# An antibody Fv against a staphylococcal pyruvate dehydrogenase subunit

The starting design is an antibody Fv that sits on a patch of strands and loops, touching it mainly through CDR-H3 of the heavy chain (HC) and CDR-L1 and CDR-L3 of the light chain (LC). Its target is a portion of the dihydrolipoyllysine-residue acetyltransferase component of the pyruvate dehydrogenase complex from Staphylococcus.

Target sequence: MEITMPKLGESVHEGTIEQWLVSVGDHIDEYEPLCEVITDKVTAEVPSTISGTITEILVEAGQTVAIDTIICKIETADEKTNETTEEIQAKVDEHTQKSTKKASATVEQTSNC

Starting design: VH: QVQLVESGGGVVQPGRSLRLSCAASGFTFSDYNMHWVRQAPGKGLEWVAVILKDGTMAYSVDSVKGRFTISRDNSKNTLFLQMNSLRAEDTAVYYCAKQFKPKGGPPYLDVWGQGTTVTVSS VL: QSVLTQPPSVSAAPGQKVTISCSGSSSNLRYLAVSWYQQLPGTAPKLLIYDNNKRPSGIPDRFSGSKSGTSTTLGITGLQTGDEADYYCGTWLPTRNSYVFGGGTKLTVL

This is the structural model for those sequences.
């Protein structure tokens, strides 16, 4: 899942990432802050819209980007579950019903701290 | 008491391999990302690699990519560095370091081992 | 070469104050949090300051950190001969998935 720069106010068209609050490998819950952003007159936190694990940080701190620019990527349980469904069902229909289930499950943990 | 103890250093010829270990105690090892940092004789600190707490992702400095592999065994509270195709410039003291990252904050290296020495010479 | 630049050495007398700077080359150090590490002679590094200006438990308050624009500074007051060490700044680079250190500063207490 790609996370974008949100609209931060009525005539705000861009924001500058002031600080990342997460790193690759961190678990994030929905509504938890990903970064701090500065706009023309406002400093705000950008909350996550989903729960999952940060897989990529795409915008450097200090970089200004427009609304809807992709700023990071989050892997959710749904994305992990869907990755190989066709391959698994075609090849090993019933042999690995428990092991395949475990392999397709996502491991979500609260960040260390 | 949080403690990190490195081992496996030694004197080897160029092109050979070594495997370093870091035994961790006094904290829940599987909750923390772990790092290797090295220091050549008379030089500054150089970050080498990090492995995420669950072992699923790892990253390293460009000069060691393809040669060094960081790994961990969370059931044994042990961090590893497999060093292949060793070169003279890999000669250093190698430190294992624990990452601390407060929620909503940046990461730091809060606990360090005492290091193990690797010497690569012909 | 180094993303973080430090002076190679500083010196001061016992009881005095010294500062050690850490600056980014052309990068956005202004927007990155910096940590400071002390390495006493013959020992492993130790965390002194994290998140620019915060002290971990057990670090005396004569060690301080500050940040101004593109530069971060370690301050040491009431210098002691036991403070003679190498000092490194370090930061995490989020888009490069790597940690980096400055070149280090040797503090001599004369």

Every structure and binding outcome here comes from computation, with no experiment behind it. Numbering runs sequentially along each chain, and residues without an HC or LC tag belong to the target.

The heavy chain supplies charge. HC Lys101 forms a salt bridge with Asp26, lies against that residue and Val22, and hydrogen-bonds to the backbone of Leu21, while HC Lys103 pairs with Glu32. The light chain mostly supplies packing. LC Tyr31 rests on Glu18, Ala61 and Gly62, LC Pro94 meets Trp20 and Ile57, and LC Thr95 contacts Ile57 and Glu60, with a hydrogen bond to the latter. Each design is built on the best one so far, called the parent, and compared with it.

## HC glycine 104 to lysine and LC leucine 32 to phenylalanine

HC Gly104, in CDR-H3, only grazes Gln19 and Leu21, and LC Leu32, in CDR-L1, just reaches Ala61. With both swaps, predicted affinity falls, so the starting design remains the parent. The model cannot place this variant reliably. Added bulk at the rim or a less flexible CDR-H3 could be responsible, but the two effects cannot be separated.

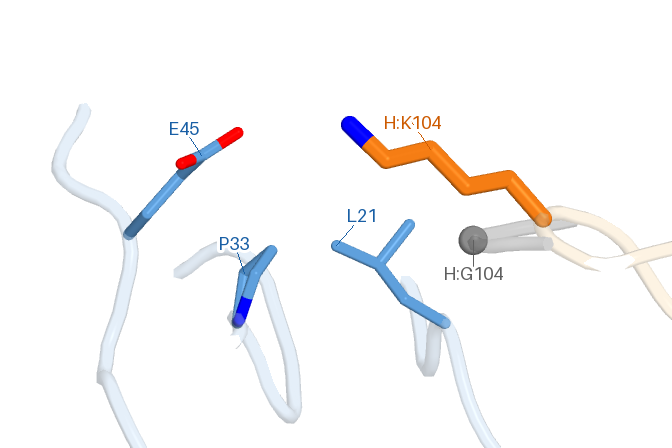
HC glycine 104 to lysine, with the old residue in gray, the new side chain in orange, and target Leu21, Pro33 and Glu45 in blue. The close-ups each come from a single predicted structure, whose polar contacts are dashed; the text goes by what most predictions agree on, which may be fewer bonds.

## HC methionine 57 to glutamine

HC Met57 lies in CDR-H2 and brushes Val24 and Thr55. The swap is expected to reduce affinity and is dropped. No dependable pose emerges. A polar amide may suit the neighbourhood of Val24 less well than methionine, though so marginal a contact explains little.

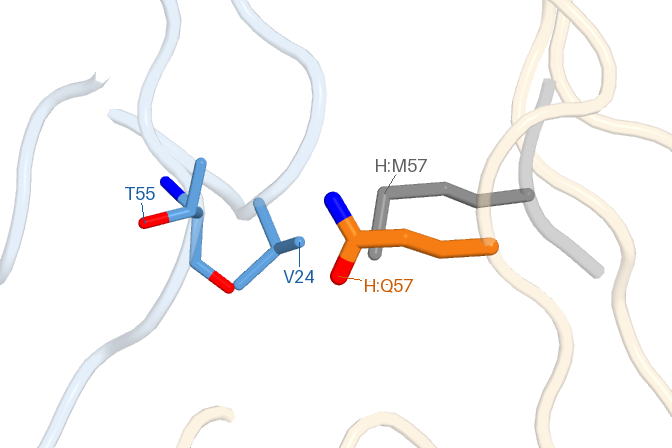
HC methionine 57 to glutamine, near target Val24 and Thr55.

## LC threonine 95 to serine

In CDR-L3, LC Thr95 sits against Ile57 and Glu60 and hydrogen-bonds to the glutamate. Computed binding goes down sharply with serine, and the threonine stays. The variant's contacts are uncertain. Since serine keeps the hydroxyl and loses only a methyl group, the likely lesson is that this position needs packing surface, which a hydroxyl alone does not provide.

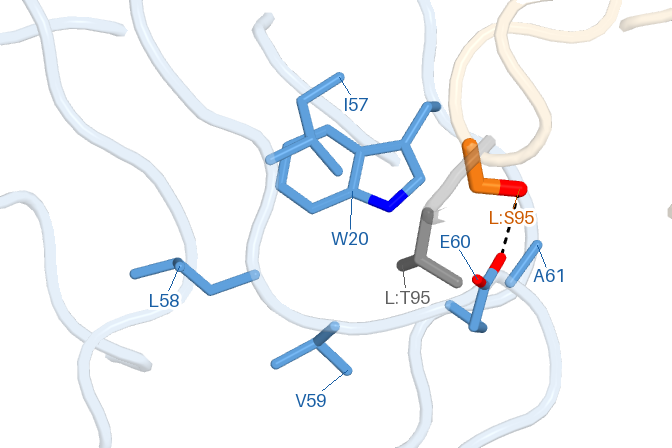
LC threonine 95 to serine, with target Trp20 and the stretch from Ile57 to Ala61.

## LC tyrosine 31 to isoleucine

LC Tyr31 covers Glu18, Ala61 and Gly62 from CDR-L1. With isoleucine there, the design is less likely to bind, by the model, and is set aside. Its placement is unresolved. Alanine and glycine leave backbone accessible, and a flat ring probably lies across such a surface better than a shorter, branched side chain.

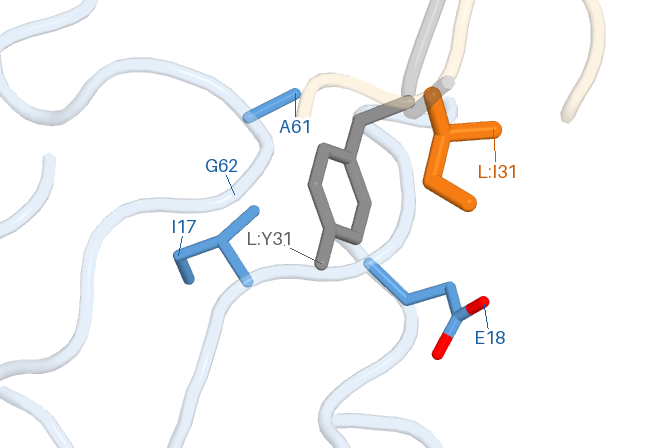
LC tyrosine 31 to isoleucine, overlaid on the parent's pose beside target Ile17, Glu18, Ala61 and Gly62.

## HC lysine 103 to aspartate

HC Lys103, in CDR-H3, makes the salt bridge to Glu32. Reversing its charge is predicted to diminish binding greatly, so the lysine is kept. There is no trustworthy structure to inspect, but the swap would replace an attractive pair with two neighbouring carboxylates, a plausible penalty on an already acidic target.

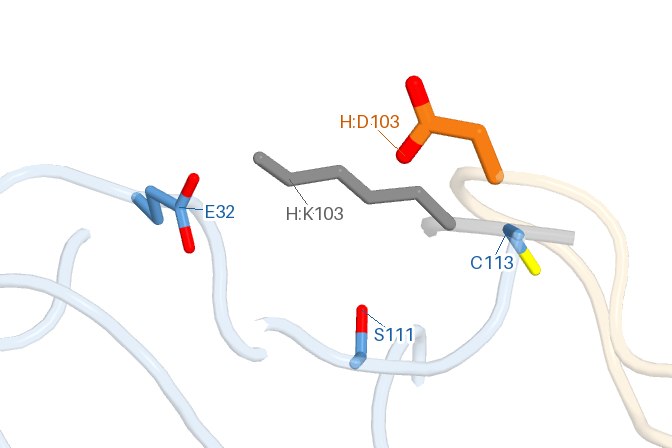
HC lysine 103 to aspartate, overlaid on the parent's pose with target Glu32, Ser111 and Cys113.

## HC lysine 101 to valine and LC leucine 32 to serine

HC Lys101 engages Leu21, Val22 and Asp26, whereas LC Leu32 merely skims Ala61. Predicted affinity falls steeply, and neither swap is retained. The model finds no convincing arrangement for the complex. Valine has neither the reach nor the charge to pair with Asp26, which makes it a suspect, although the serine may contribute too.

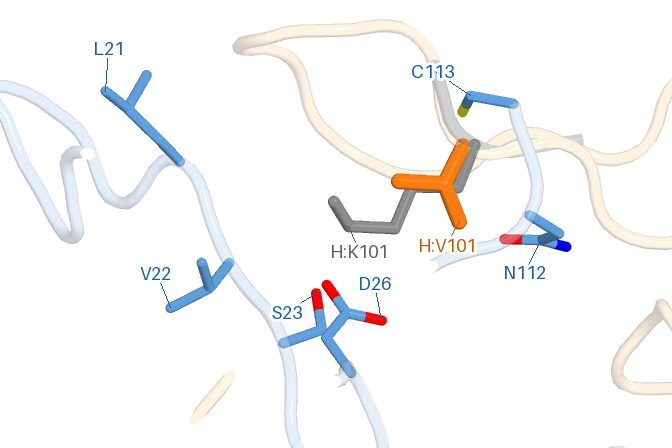
HC lysine 101 to valine, overlaid on the parent's pose near target Leu21, Val22, Ser23 and Asp26.

## HC asparagine 33 to histidine and HC lysine 101 to methionine

HC Asn33, in CDR-H1, has no consistent contact with the target, while HC Lys101 holds Asp26 and the Leu21 backbone. By the model, this design is far less likely to bind, and the parent stands. Its pose is again uncertain. Methionine approximates lysine's length without the charged tip, suggesting that reach alone is insufficient, but the histidine confounds that reading.

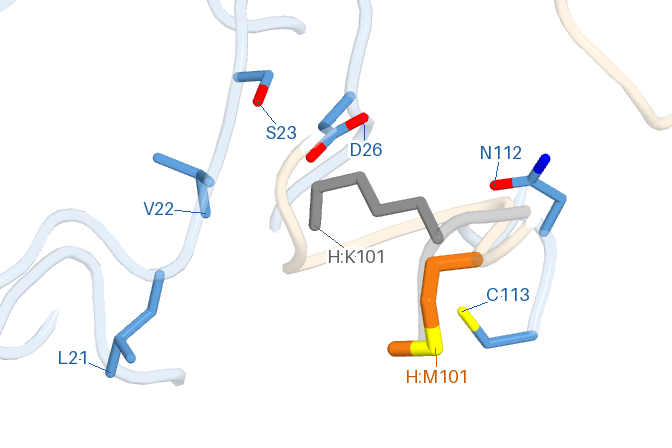
HC lysine 101 to methionine, superposed on the parent's pose with target Leu21, Val22, Ser23 and Asp26.

## HC lysine 103 to glycine and LC tyrosine 31 to methionine

These swaps replace both the partner of Glu32 and the ring over Glu18, Ala61 and Gly62. Together they are expected to reduce affinity severely, and both are discarded. The new contacts cannot be read with confidence. Losing a salt bridge and an aromatic face at once could account for the result, in unknown proportions.

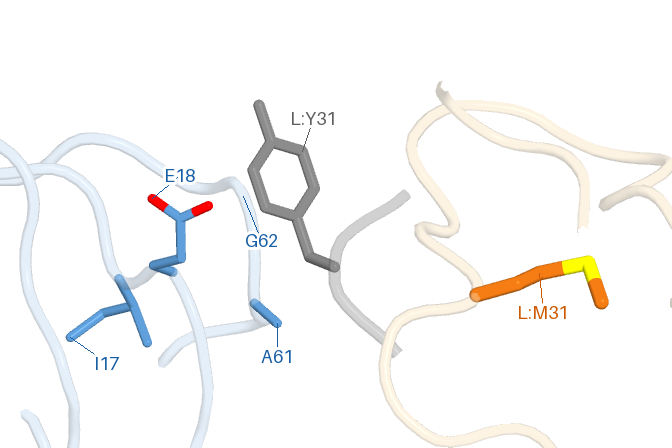
LC tyrosine 31 to methionine, superposed on the parent's pose beside target Ile17, Glu18, Ala61 and Gly62.

## HC lysine 101 to phenylalanine and HC glycine 105 to leucine

Both CDR-H3 residues lie near Leu21: HC Lys101 bonds to its backbone while pairing with Asp26, and HC Gly105 touches it lightly. Computed binding goes down a long way, leaving the parent unchanged. The Fv has no well-defined position in this prediction. Phenylalanine cannot make lysine's polar contacts, and leucine might also crowd or stiffen the loop.

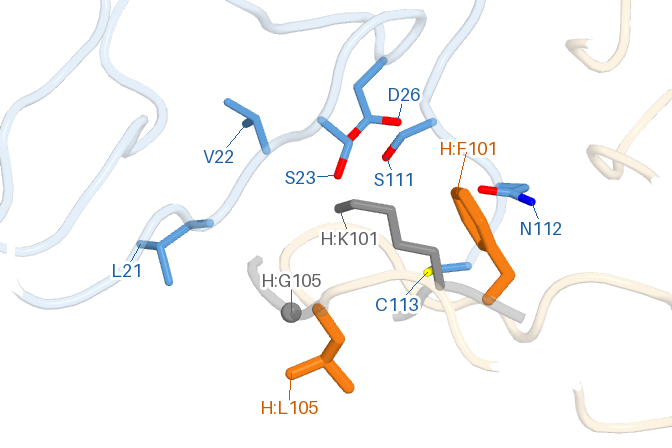
HC lysine 101 to phenylalanine and HC glycine 105 to leucine, overlaid on the parent's pose near target Leu21, Val22, Ser23 and Asp26.

## HC lysine 101 to phenylalanine

Here HC Lys101, with its contacts to Leu21, Val22 and Asp26, is the only residue changed. The swap is predicted to diminish binding heavily and is not kept. Although the pose is unreliable, this shows that the phenylalanine suffices for a large loss without the leucine, probably because it removes the salt bridge and hydrogen bond.

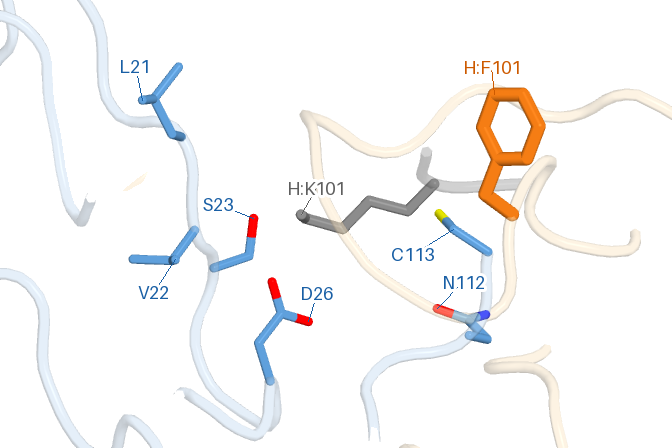
HC lysine 101 to phenylalanine, placed on the parent's pose with target Leu21, Val22, Ser23 and Asp26.

## HC lysine 101 to tryptophan

Tryptophan replaces the lysine that lies along Val22 and links Asp26 to the Leu21 backbone. Predicted affinity falls sharply, and the starting design is still the parent. No credible pose results. The indole can donate a hydrogen bond, but it is neutral, like every replacement tried here, so the missing positive charge is the simplest common explanation.

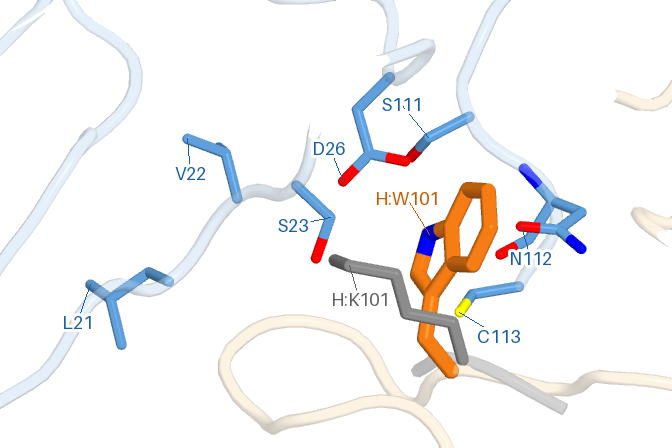
HC lysine 101 to tryptophan, placed on the parent's pose near target Leu21, Val22, Ser23 and Asp26.

## LC proline 94 to phenylalanine

LC Pro94, in CDR-L3, rests on Trp20 and Ile57, two hydrophobic strand residues. The swap is expected to enhance affinity greatly, and this design becomes the parent.

The Fv shifts on the target. LC Phe94 keeps both contacts, extends to Ser23 and makes a backbone hydrogen bond with Glu60. LC Thr95 gains its own backbone bond to Glu60, and LC Tyr31 now reaches Thr16. The larger ring probably covers the hydrophobic patch more fully, while removing proline's constraint may let the loop align for hydrogen bonding.

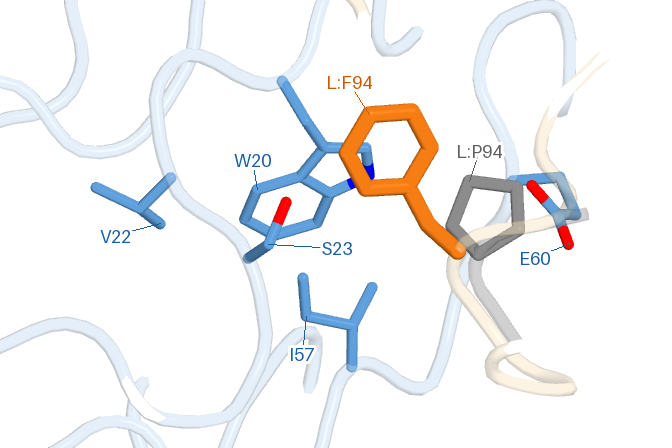
LC proline 94 to phenylalanine, with the earlier binder overlaid on the new pose beside target Trp20, Val22, Ser23, Ile57 and Glu60.

## LC serine 27 to isoleucine and LC arginine 96 to lysine

LC Ser27, in CDR-L1, makes no lasting target contact, and LC Arg96, in CDR-L3, only grazes Glu60. Computed binding goes up, so both swaps are carried forward.

LC Ile27 still has no steady partner, and LC Lys96 remains at the margin of Glu60. The pose moves, with HC Lys101 losing its bond to the Leu21 backbone and LC Tyr31 leaving Thr16. These contacts do not explain the gain, and neither swap can take individual credit.

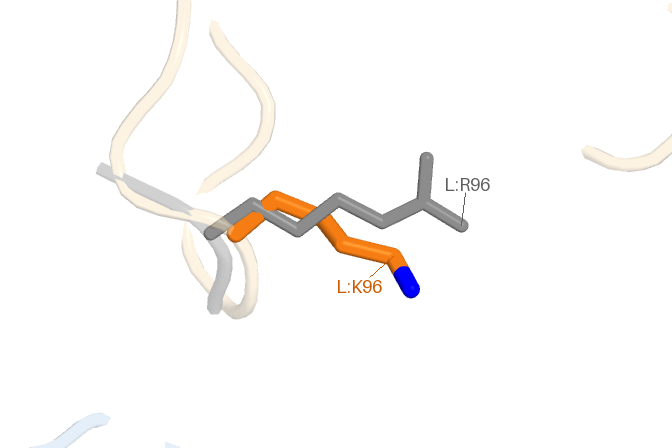
LC arginine 96 to lysine, with the earlier binder overlaid on the new pose and no target residue near enough to draw.

## LC tryptophan 92 to phenylalanine

LC Trp92, in CDR-L3, makes glancing contact with Ser23 and Glu60. Phenylalanine is predicted to boost binding, and this design takes over as parent.

The pose adjusts, and LC Phe92 settles against Ser23. Relative to the previous parent, LC Phe94 adds contact with Val22 and HC Lys101 gains packing against Asp26. The smaller ring may let the loop seat more closely while still presenting an aromatic face.

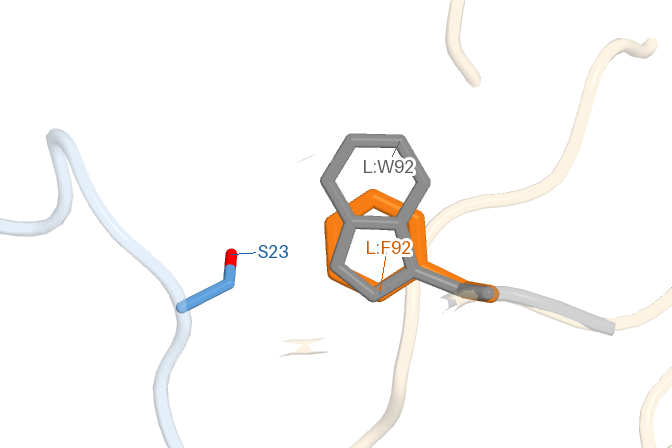
LC tryptophan 92 to phenylalanine, next to target Ser23.

## LC threonine 95 to tyrosine

In the current parent, LC Thr95 lies along Ile57, Leu58, Val59 and Glu60, making both a backbone hydrogen bond and a second hydrogen bond to Glu60. Predicted affinity is essentially unchanged with tyrosine, so the parent is retained.

In a shifted pose, LC Tyr95 keeps Leu58, Glu60 and the backbone bond but gives up the rest. HC Lys101 regains the Leu21 backbone and meets Val22, while HC Leu52 replaces HC Tyr59 against Val24. The gains and losses appear to cancel.

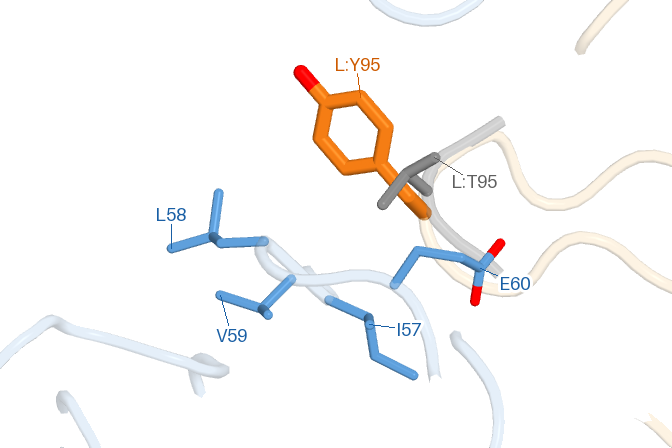
LC threonine 95 to tyrosine, with the parent overlaid on the new pose along target Ile57, Leu58, Val59 and Glu60.

## The design carried forward

The best design combines four light-chain swaps: LC serine 27 to isoleucine, LC tryptophan 92 to phenylalanine, LC proline 94 to phenylalanine and LC arginine 96 to lysine. By the model, it is far more likely to bind than the starting design, and its interface is confidently predicted.

Final design: VH: QVQLVESGGGVVQPGRSLRLSCAASGFTFSDYNMHWVRQAPGKGLEWVAVILKDGTMAYSVDSVKGRFTISRDNSKNTLFLQMNSLRAEDTAVYYCAKQFKPKGGPPYLDVWGQGTTVTVSS VL: QSVLTQPPSVSAAPGQKVTISCSGSSINLRYLAVSWYQQLPGTAPKLLIYDNNKRPSGIPDRFSGSKSGTSTTLGITGLQTGDEADYYCGTFLFTKNSYVFGGGTKLTVL

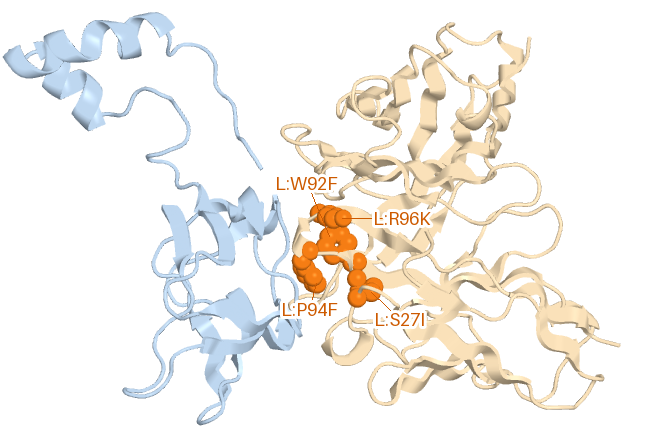
The whole final complex, with the target in pale blue, the binder in pale orange and the side chains that differ from the start as orange spheres.

## What this target wants from a binder

The predictions favor an interface centred on CDR-L3, with LC Phe94 covering Trp20, Val22, Ser23 and Ile57, and LC Phe92 preferred over tryptophan beside Ser23. LC Phe94 and LC Thr95 both make backbone hydrogen bonds with Glu60. LC position 95 seems to need some packing bulk, since tyrosine matches threonine while serine, tried on an earlier parent, does much worse. Around this core, LC Tyr31 lays a ring over Glu18, Ala61 and Gly62. HC Tyr59 and LC Asn97 contact Val24, though neither is varied here.

In CDR-H3, the predictions favor positive charge, especially HC Lys101 opposite Asp26. HC Lys103 is also worth keeping, because both designs that replace it fare much worse, although its bridge to Glu32 is not among the final contacts. The changes to avoid, by the model, are neutral or acidic residues in place of these lysines, a nonaromatic residue at LC position 31, serine at LC position 95 and glutamine at HC position 57.